Target, replication restart DNA helicase PriA from Xanthomonadaceae: MDAPQRHIDDGRGLWRYAGLIEVRCPRCAQPGQVRAPSGQDGEVRFACTGCGLSAATVSCCGLHAAQRDWYGPVRLYGRRPCGYCGHQWLGVDRIYDGKPARTPQRLSVRCRVCARDSEVEVQTTPHRGHEPRDPHLGLPLRLLEPTRHGLLWAYNAQHLDELRRYVAATQRERLRSAGNASMISRLPAWMKLARHRTAMLKALDRLDARLRADDGAEAATATPARTPAHGRVRADARPRGGATRRRRG

Starting minibinder: MREFLRKLDYFLGKFLPYSPVDSEEEMDAFFEYFMGRVYPNVTDPEERERYRREFEKEVRRYQRR

Folding the sequences together gives this model.
Amino acid sequence: MDAPQRHIDDGRGLWRYAGLIEVRCPRCAQPGQVRAPSGQDGEVRFACTGCGLSAATVSCCGLHAAQRDWYGPVRLYGRRPCGYCGHQWLGVDRIYDGKPARTPQRLSVRCRVCARDSEVEVQTTPHRGHEPRDPHLGLPLRLLEPTRHGLLWAYNAQHLDELRRYVAATQRERLRSAGNASMISRLPAWMKLARHRTAMLKALDRLDARLRADDGAEAATATPARTPAHGRVRADARPRGGATRRRRG
Amino acid sequence: MREFLRKLDYFLGKFLPYSPVDSEEEMDAFFEYFMGRVYPNVTDPEERERYRREFEKEVRRYQRR
């Protein structure tokens, strides 16, 4: 791959790469794809060719009552006044790394004032975890590689190519209109350092080679690259377009 | 509008932590992506404009946290 001389950040966000996500089946790790191209209506679906797992969003109403499948972390949240004294707000705010086997509609909470239990109604929503995942169904990413600085990842080949063009470029520019929200501007600092260029390019090349492998033969080599070393995602100003790590500061 | 806001909250939770949106160009494109996935049958321009205004308000509120 020839290194480009110039890269221009034109302000495009990470979401623009979400039309195709290279994933692994959460049950058998077989590689697969989640397709949600711009302008197409309906459910986003996944079907595993290895084990037959089927997953889908529900296009119109699946974001709450009809959510069929989400494989990423979830948040259970609810609040109410104590049912006995009324002086305390009782709350549930719990994060699970995946969908619980049973999704409770109510949880019992002990009031700190009156020491009695009240039932708190809860709802379950997708939650942003510390490991990057497919944004549609929360499936594990196929293009994810740990580095000593953090996780390097991409949604698909187009996303990976954009990262490579940026890392390889000798001249890196931002359009005046790019702002701070572009996929490129929000890359972690360790990915942008010139002294890391060679290591980053090698990691990107390994991810690219992973895409080029014969999909029909991959079942025998399906060892998931699971490294949650820095995958914790908190409220920060720098969502990761192709890497997940706080800036070294 | 209640259902719109619930669907939007769920959608934003999937994308905004990884992909904040600041520019008007990016906001317009993100809105069209959302509408194409969630409300593809809403074609009335006045209704879409109302949704667009609420969409931006919610995105900006979400990102202030």

All structures and binding changes here are computational predictions, unconfirmed by measurement.

## Round 1

Are Lys14 to Trp, Pro17 to Glu and Arg37 to Thr likely to make the binder stickier?

Result: No, likely far less sticky, so the start remains the working design. Binder Lys14 (helix 1) and Arg37 (helix 2) hydrogen-bond to the target backbone at His136 and Gly42, respectively, while loop residue Pro17 has no steady partner. Losing those bonds may hurt, but the variant cannot be placed reliably, and no mutation is isolated.

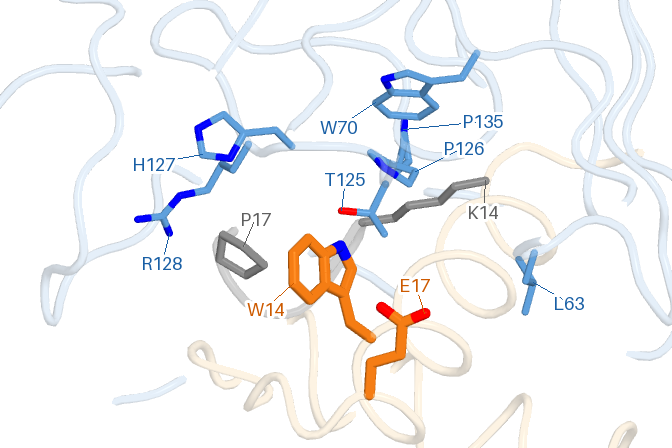
Lys14 to Trp and Pro17 to Glu, overlaid on the earlier pose near target Trp70 and Arg128, with old side chains gray, new ones orange and target residues blue. The close-ups each come from a single predicted structure, whose polar contacts are dashed; only those that persist from model to model count as bonds in the text.

## Round 2

What is Phe30 to Leu predicted to do to the interaction?

Result: It loosens the modelled interaction, and Phe30 stays. Both side chains reach from binder helix 2 to target Trp15, but leucine probably covers the indole less well than an aromatic ring. Binder Tyr33 also loses its hydrogen bond to target Ala36's backbone.

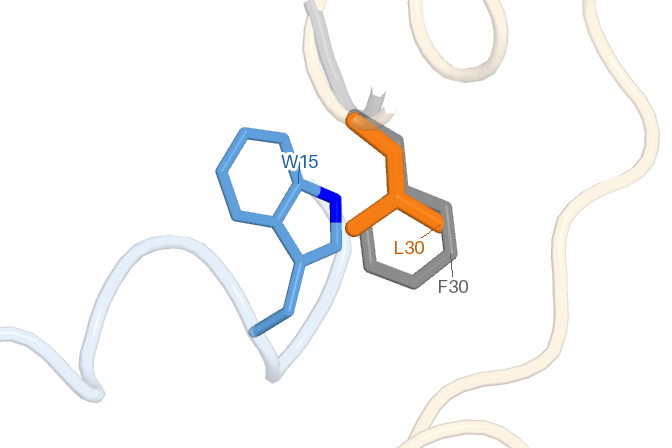
Phe30 to Leu beside target Trp15.

## Round 3

What is the expected binding outcome of Val21 to Ala with Gly36 to Lys?

Result: Probably diminished binding; neither is kept. Binder loop residue Val21 grazes target Trp15 and Ala181, and Gly36, in binder helix 2, grazes target Gln40 and Asp41. These faint contacts and the variant's uncertain placement leave the loss unexplained.

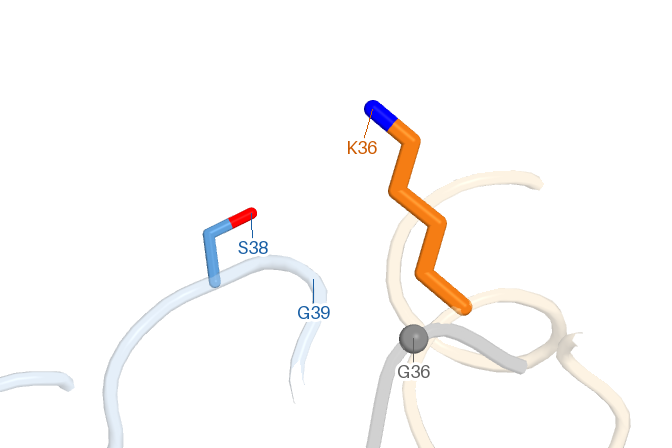
Gly36 to Lys near target Ser38 and Gly39.

## Round 4

Would you expect Pro17 to Glu alone to give a weaker binder?

Result: Yes, it is predicted to be weaker, and is dropped. Binder Pro17 has no steady contact to lose, and the variant's position is unresolved. Proline restricts the backbone, so it may help shape the loop.

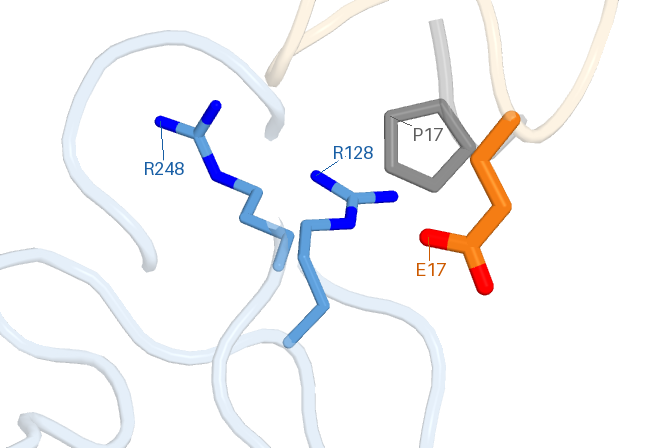
Pro17 to Glu with target Arg128 and Arg248.

## Round 5

Is predicted binding gained or reduced with Lys7 to Met?

Result: Greatly reduced in the model, so lysine remains. Binder Lys7, in helix 1, only brushes target Cys61, and the uncharged replacement yields no dependable complex. The contacts do not explain so large a drop.

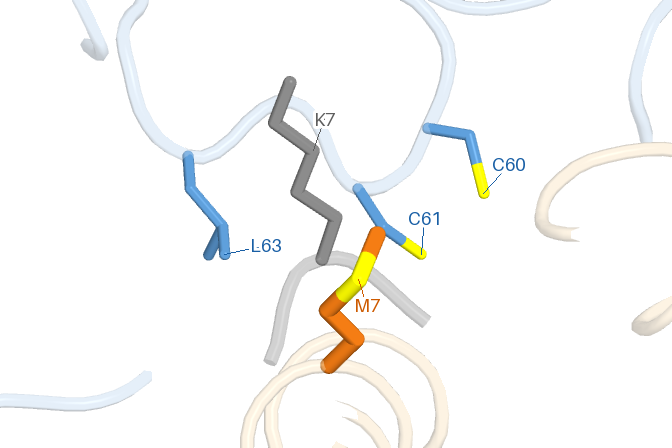
Lys7 to Met near target Cys60, Cys61 and Leu63.

## Round 6

Would Ser19 to Asp strengthen the binder's modelled grip?

Result: Yes, predicted binding strengthens, and Asp19 joins the working design. Like serine, this loop aspartate lies against target Leu14 and Trp15 and hydrogen-bonds to their backbone. Its carboxylate may be a better acceptor for backbone NH groups.

The binder also shifts. Its Tyr18 gains contact with target Pro132 and Trp153 and a hydrogen bond to the backbone of target Gly129, while some contacts vanish, including binder Tyr33's bond to target Ala36. The benefit may therefore be partly indirect.

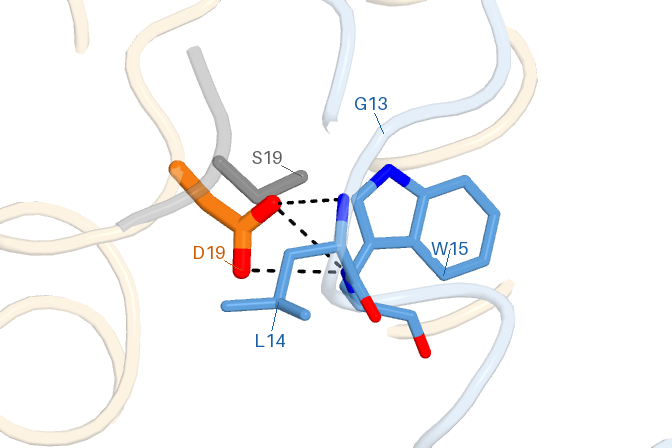
Ser19 to Asp beside target Gly13, Leu14 and Trp15.

## Round 7

Are Pro20 to Asn, Ala29 to Ser and Gly36 to Asn likely to make the binder stickier?

Result: No, likely much less sticky; all are discarded. Binder loop residue Pro20 rests on target Arg186. In binder helix 2, Ala29 meets target Trp15 and Gly36 skims target Asp41 and Gly42. The replacements might disturb this fit, but no trustworthy placement shows which matters.

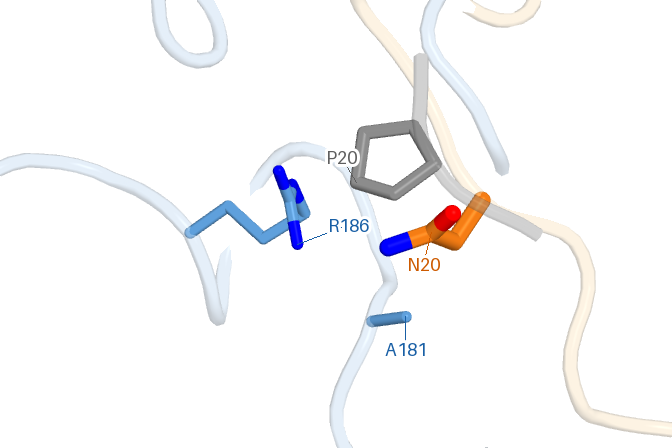
Pro20 to Asn near target Ala181 and Arg186.

## Round 8

What are Tyr10 to Asp, Ala29 to Glu and Gln63 to Leu predicted to do to the interaction?

Result: They loosen the computed interaction greatly, and the working design stands. Binder Tyr10 (helix 1) touches target Pro126, binder Ala29 touches target Trp15, and binder Gln63 (helix 3) has no lasting contact. The variant's binding mode is unclear, so the loss belongs only to the combination.

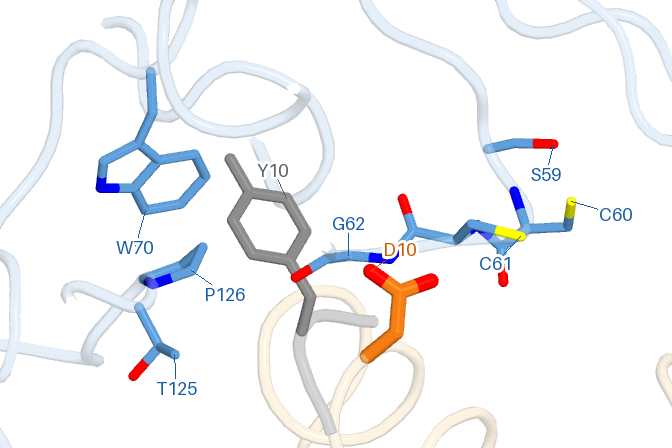
Tyr10 to Asp near target Cys61, Trp70 and Pro126.

## Round 9

Would you expect Arg65 to Tyr to weaken the binder?

Result: Yes, predicted binding is weaker, so Arg65 stays. This terminal binder residue lies near target Arg75, and tyrosine finds no steady partner. Removing a like charge might seem helpful, so the contacts do not account for this outcome.

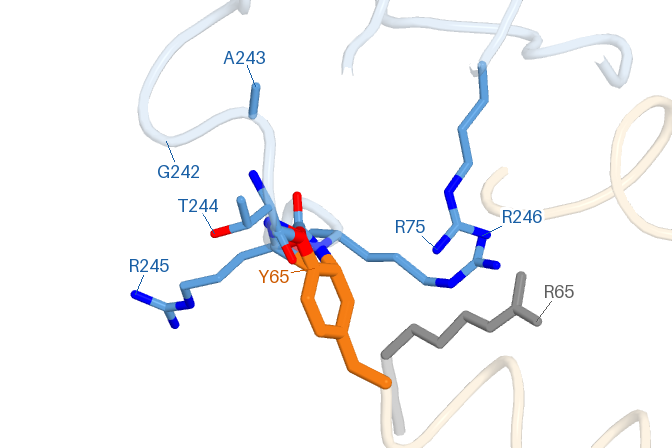
Arg65 to Tyr with target Arg75, Arg245 and Arg246.

## Round 10

Is predicted binding gained or reduced with Lys14 to Arg, Pro20 to Tyr and Ala29 to Glu?

Result: Gained in the model, and all three enter the working design. Binder Arg14 keeps lysine's contacts, including target Trp70, Pro126 and His136, and adds a hydrogen bond to target Pro135's backbone, as suits a guanidinium with several donors. Binder Tyr20 retains target Arg186 and also reaches Ala181.

Binder Glu29 still lies against target Trp15 and forms a salt bridge with target Arg16, while binder Glu26 loses its own. Any of the three mutations could contribute.

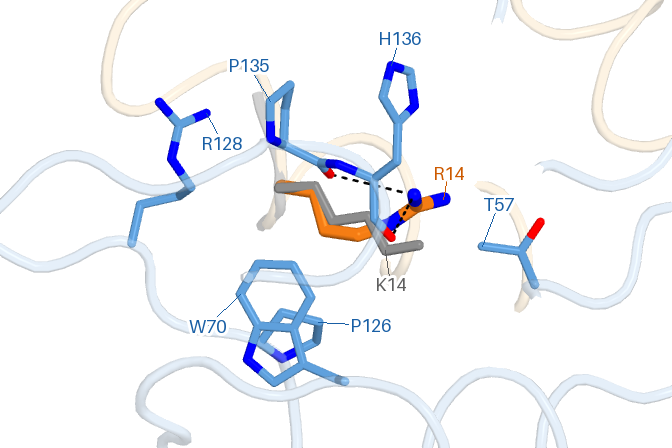
Lys14 to Arg among target Trp70, Pro126, Arg128, Pro135 and His136.

## Round 11

Would Gly13 to Glu strengthen the modelled grip?

Result: No, the predicted grip weakens sharply, and glycine is retained. Binder Gly13, in helix 1, lightly touches target Pro126 and Arg128. A long side chain may not fit there, even with a positive charge nearby, though no reliable complex confirms this.

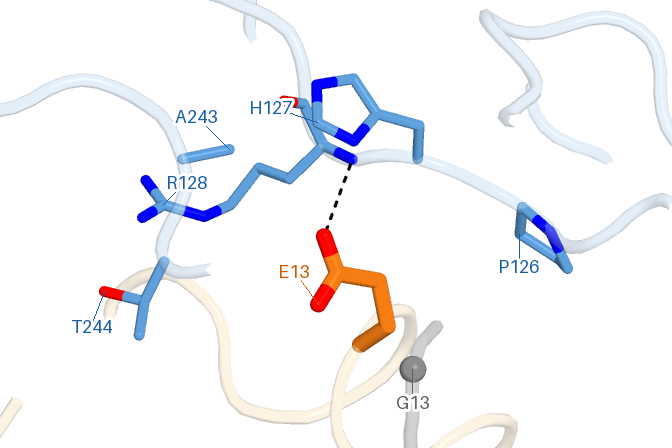
Gly13 to Glu near target Pro126, His127 and Arg128.

## Round 12

Are Gly13 to Glu, Tyr18 to Phe and Tyr62 to Phe likely to make the binder stickier?

Result: No, likely far less sticky; none is kept. Binder Tyr18 nestles among target Leu14, Arg128, Pro132 and Trp153 and hydrogen-bonds to the target backbone at Arg128 and Gly129. Phenylalanine lacks the hydroxyl for those bonds. Binder Tyr62, in helix 3, has no stable contact. The variant's placement is doubtful, and Gly13 to Glu is damaging alone, so the hydroxyl's value remains unknown.

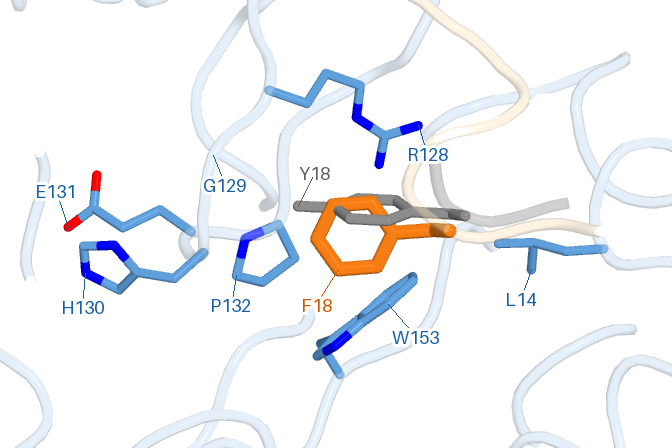
Tyr18 to Phe among target Leu14, Arg128, Gly129, Pro132 and Trp153.

## Round 13

What are Phe15 to Ile, Pro17 to Asp and Tyr18 to Ile predicted to do to the interaction?

Result: They severely loosen the modelled interaction and are rejected. Binder Phe15, in helix 1, sits against target Trp15 and Pro135. Isoleucines probably cannot fill the space of this ring and binder Tyr18's, and losing proline may relax the loop. Without a credible complex, these remain inferences.

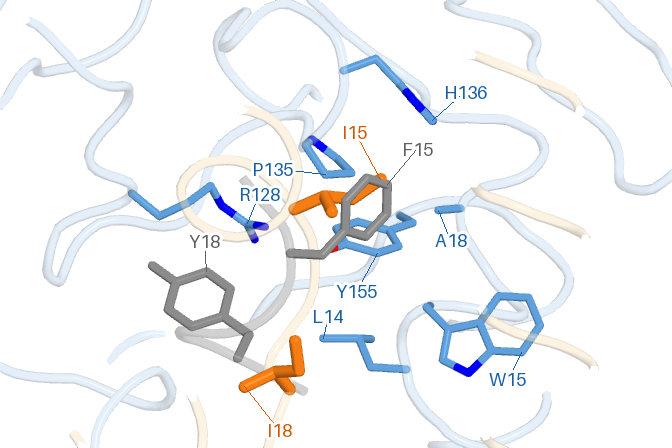
Tyr18 to Ile and Phe15 to Ile, overlaid on the earlier pose near target Leu14, Trp15, Arg128 and Pro135.

## Round 14

What is the expected binding outcome of Tyr10 to Asp with Tyr62 to Phe?

Result: Probably improved binding, and both are carried forward. Binder Asp10 keeps target Pro126 but gives up tyrosine's contacts with target Leu63, Ala66 and Gln67. Binder Phe62, like tyrosine, has no steady partner. Elsewhere, binder Glu26 regains its salt bridge to target Arg16 and binder Tyr18 adds target Glu131, while binder Arg14 loses target Pro135.

These mixed changes do not clearly explain the gain. Asp10 and Glu29 both belonged to round 8's losing set, so a failed combination need not condemn each member.

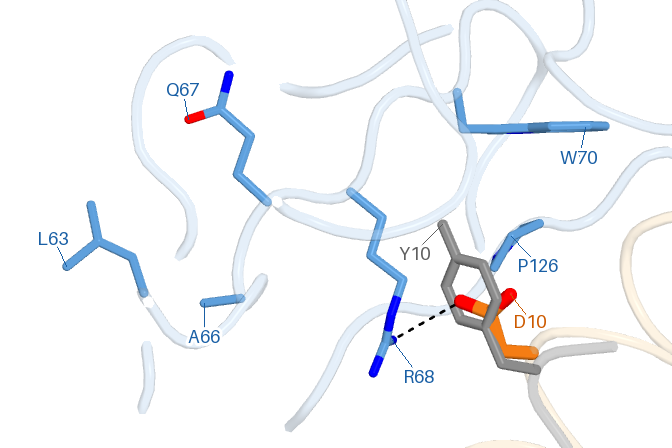
Tyr10 to Asp with target Leu63, Ala66, Gln67 and Pro126.

## Round 15

Would you expect Tyr18 to Glu, Asp22 to Phe and Pro40 to Thr to give a weaker binder?

Result: Yes, far weaker by prediction, so the working design stands. All three lie in binder loops. Tyr18 contacts target Leu14, Trp153 and much of the Arg128 to Pro132 loop, Asp22 brushes target Ala181, and Pro40 meets target Asp41. Losing the well-surrounded ring is a plausible cause, but that mutation is not isolated and the variant's position is uncertain.

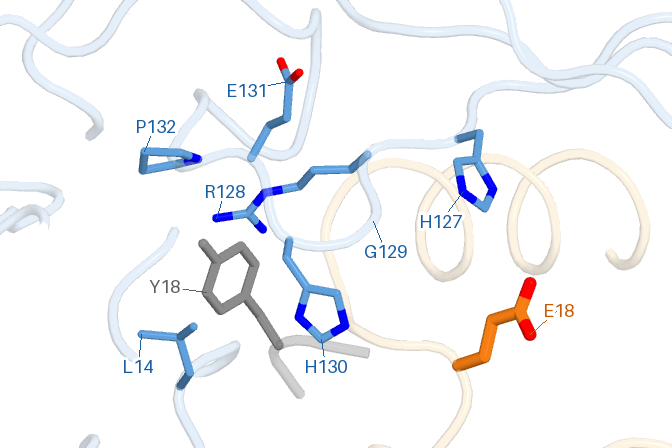
Tyr18 to Glu, overlaid on the earlier pose near target Leu14, Arg128, Glu131 and Pro132.

## What the predictions favor

The best design, from round 14, is: MREFLRKLDDFLGRFLPYDYVDSEEEMDEFFEYFMGRVYPNVTDPEERERYRREFEKEVRRFQRR

It carries Tyr10 to Asp, Lys14 to Arg, Ser19 to Asp, Pro20 to Tyr, Ala29 to Glu and Tyr62 to Phe. Its interface is confidently modelled, and its predicted binding is far better than the start's.

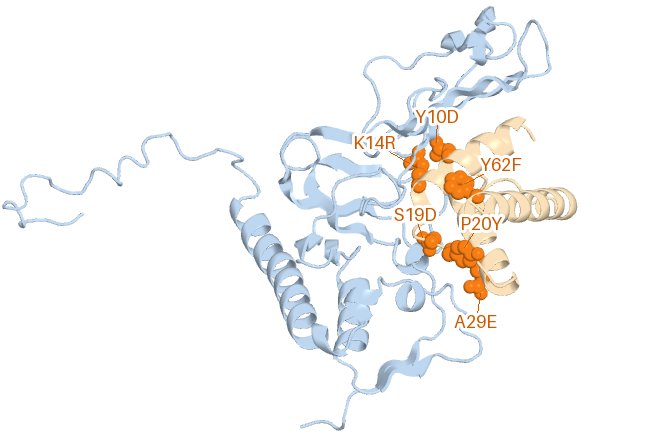
The final complex, with the target pale blue, the binder pale orange and mutated side chains as orange spheres.

The predictions favor a binder that surrounds target Trp15 with aromatic rings at positions 15, 30 and 33, and sets Tyr18 against the target's Arg128 to Pro132 loop. They favor Asp19 for bonding to the backbone of target Leu14 and Trp15, the only gain traced to one mutation. With less direct support, they favor binder glutamates at 26 and 29 facing target Arg16, arginines at 14 and 37 bonding to the target backbone, and Tyr20 against target Arg186.

They disfavor glutamate in place of binder Gly13 or Pro17, leucine at 30, and combinations that remove Tyr18. They also favor keeping binder Lys7 and Arg65, for reasons the contacts do not reveal.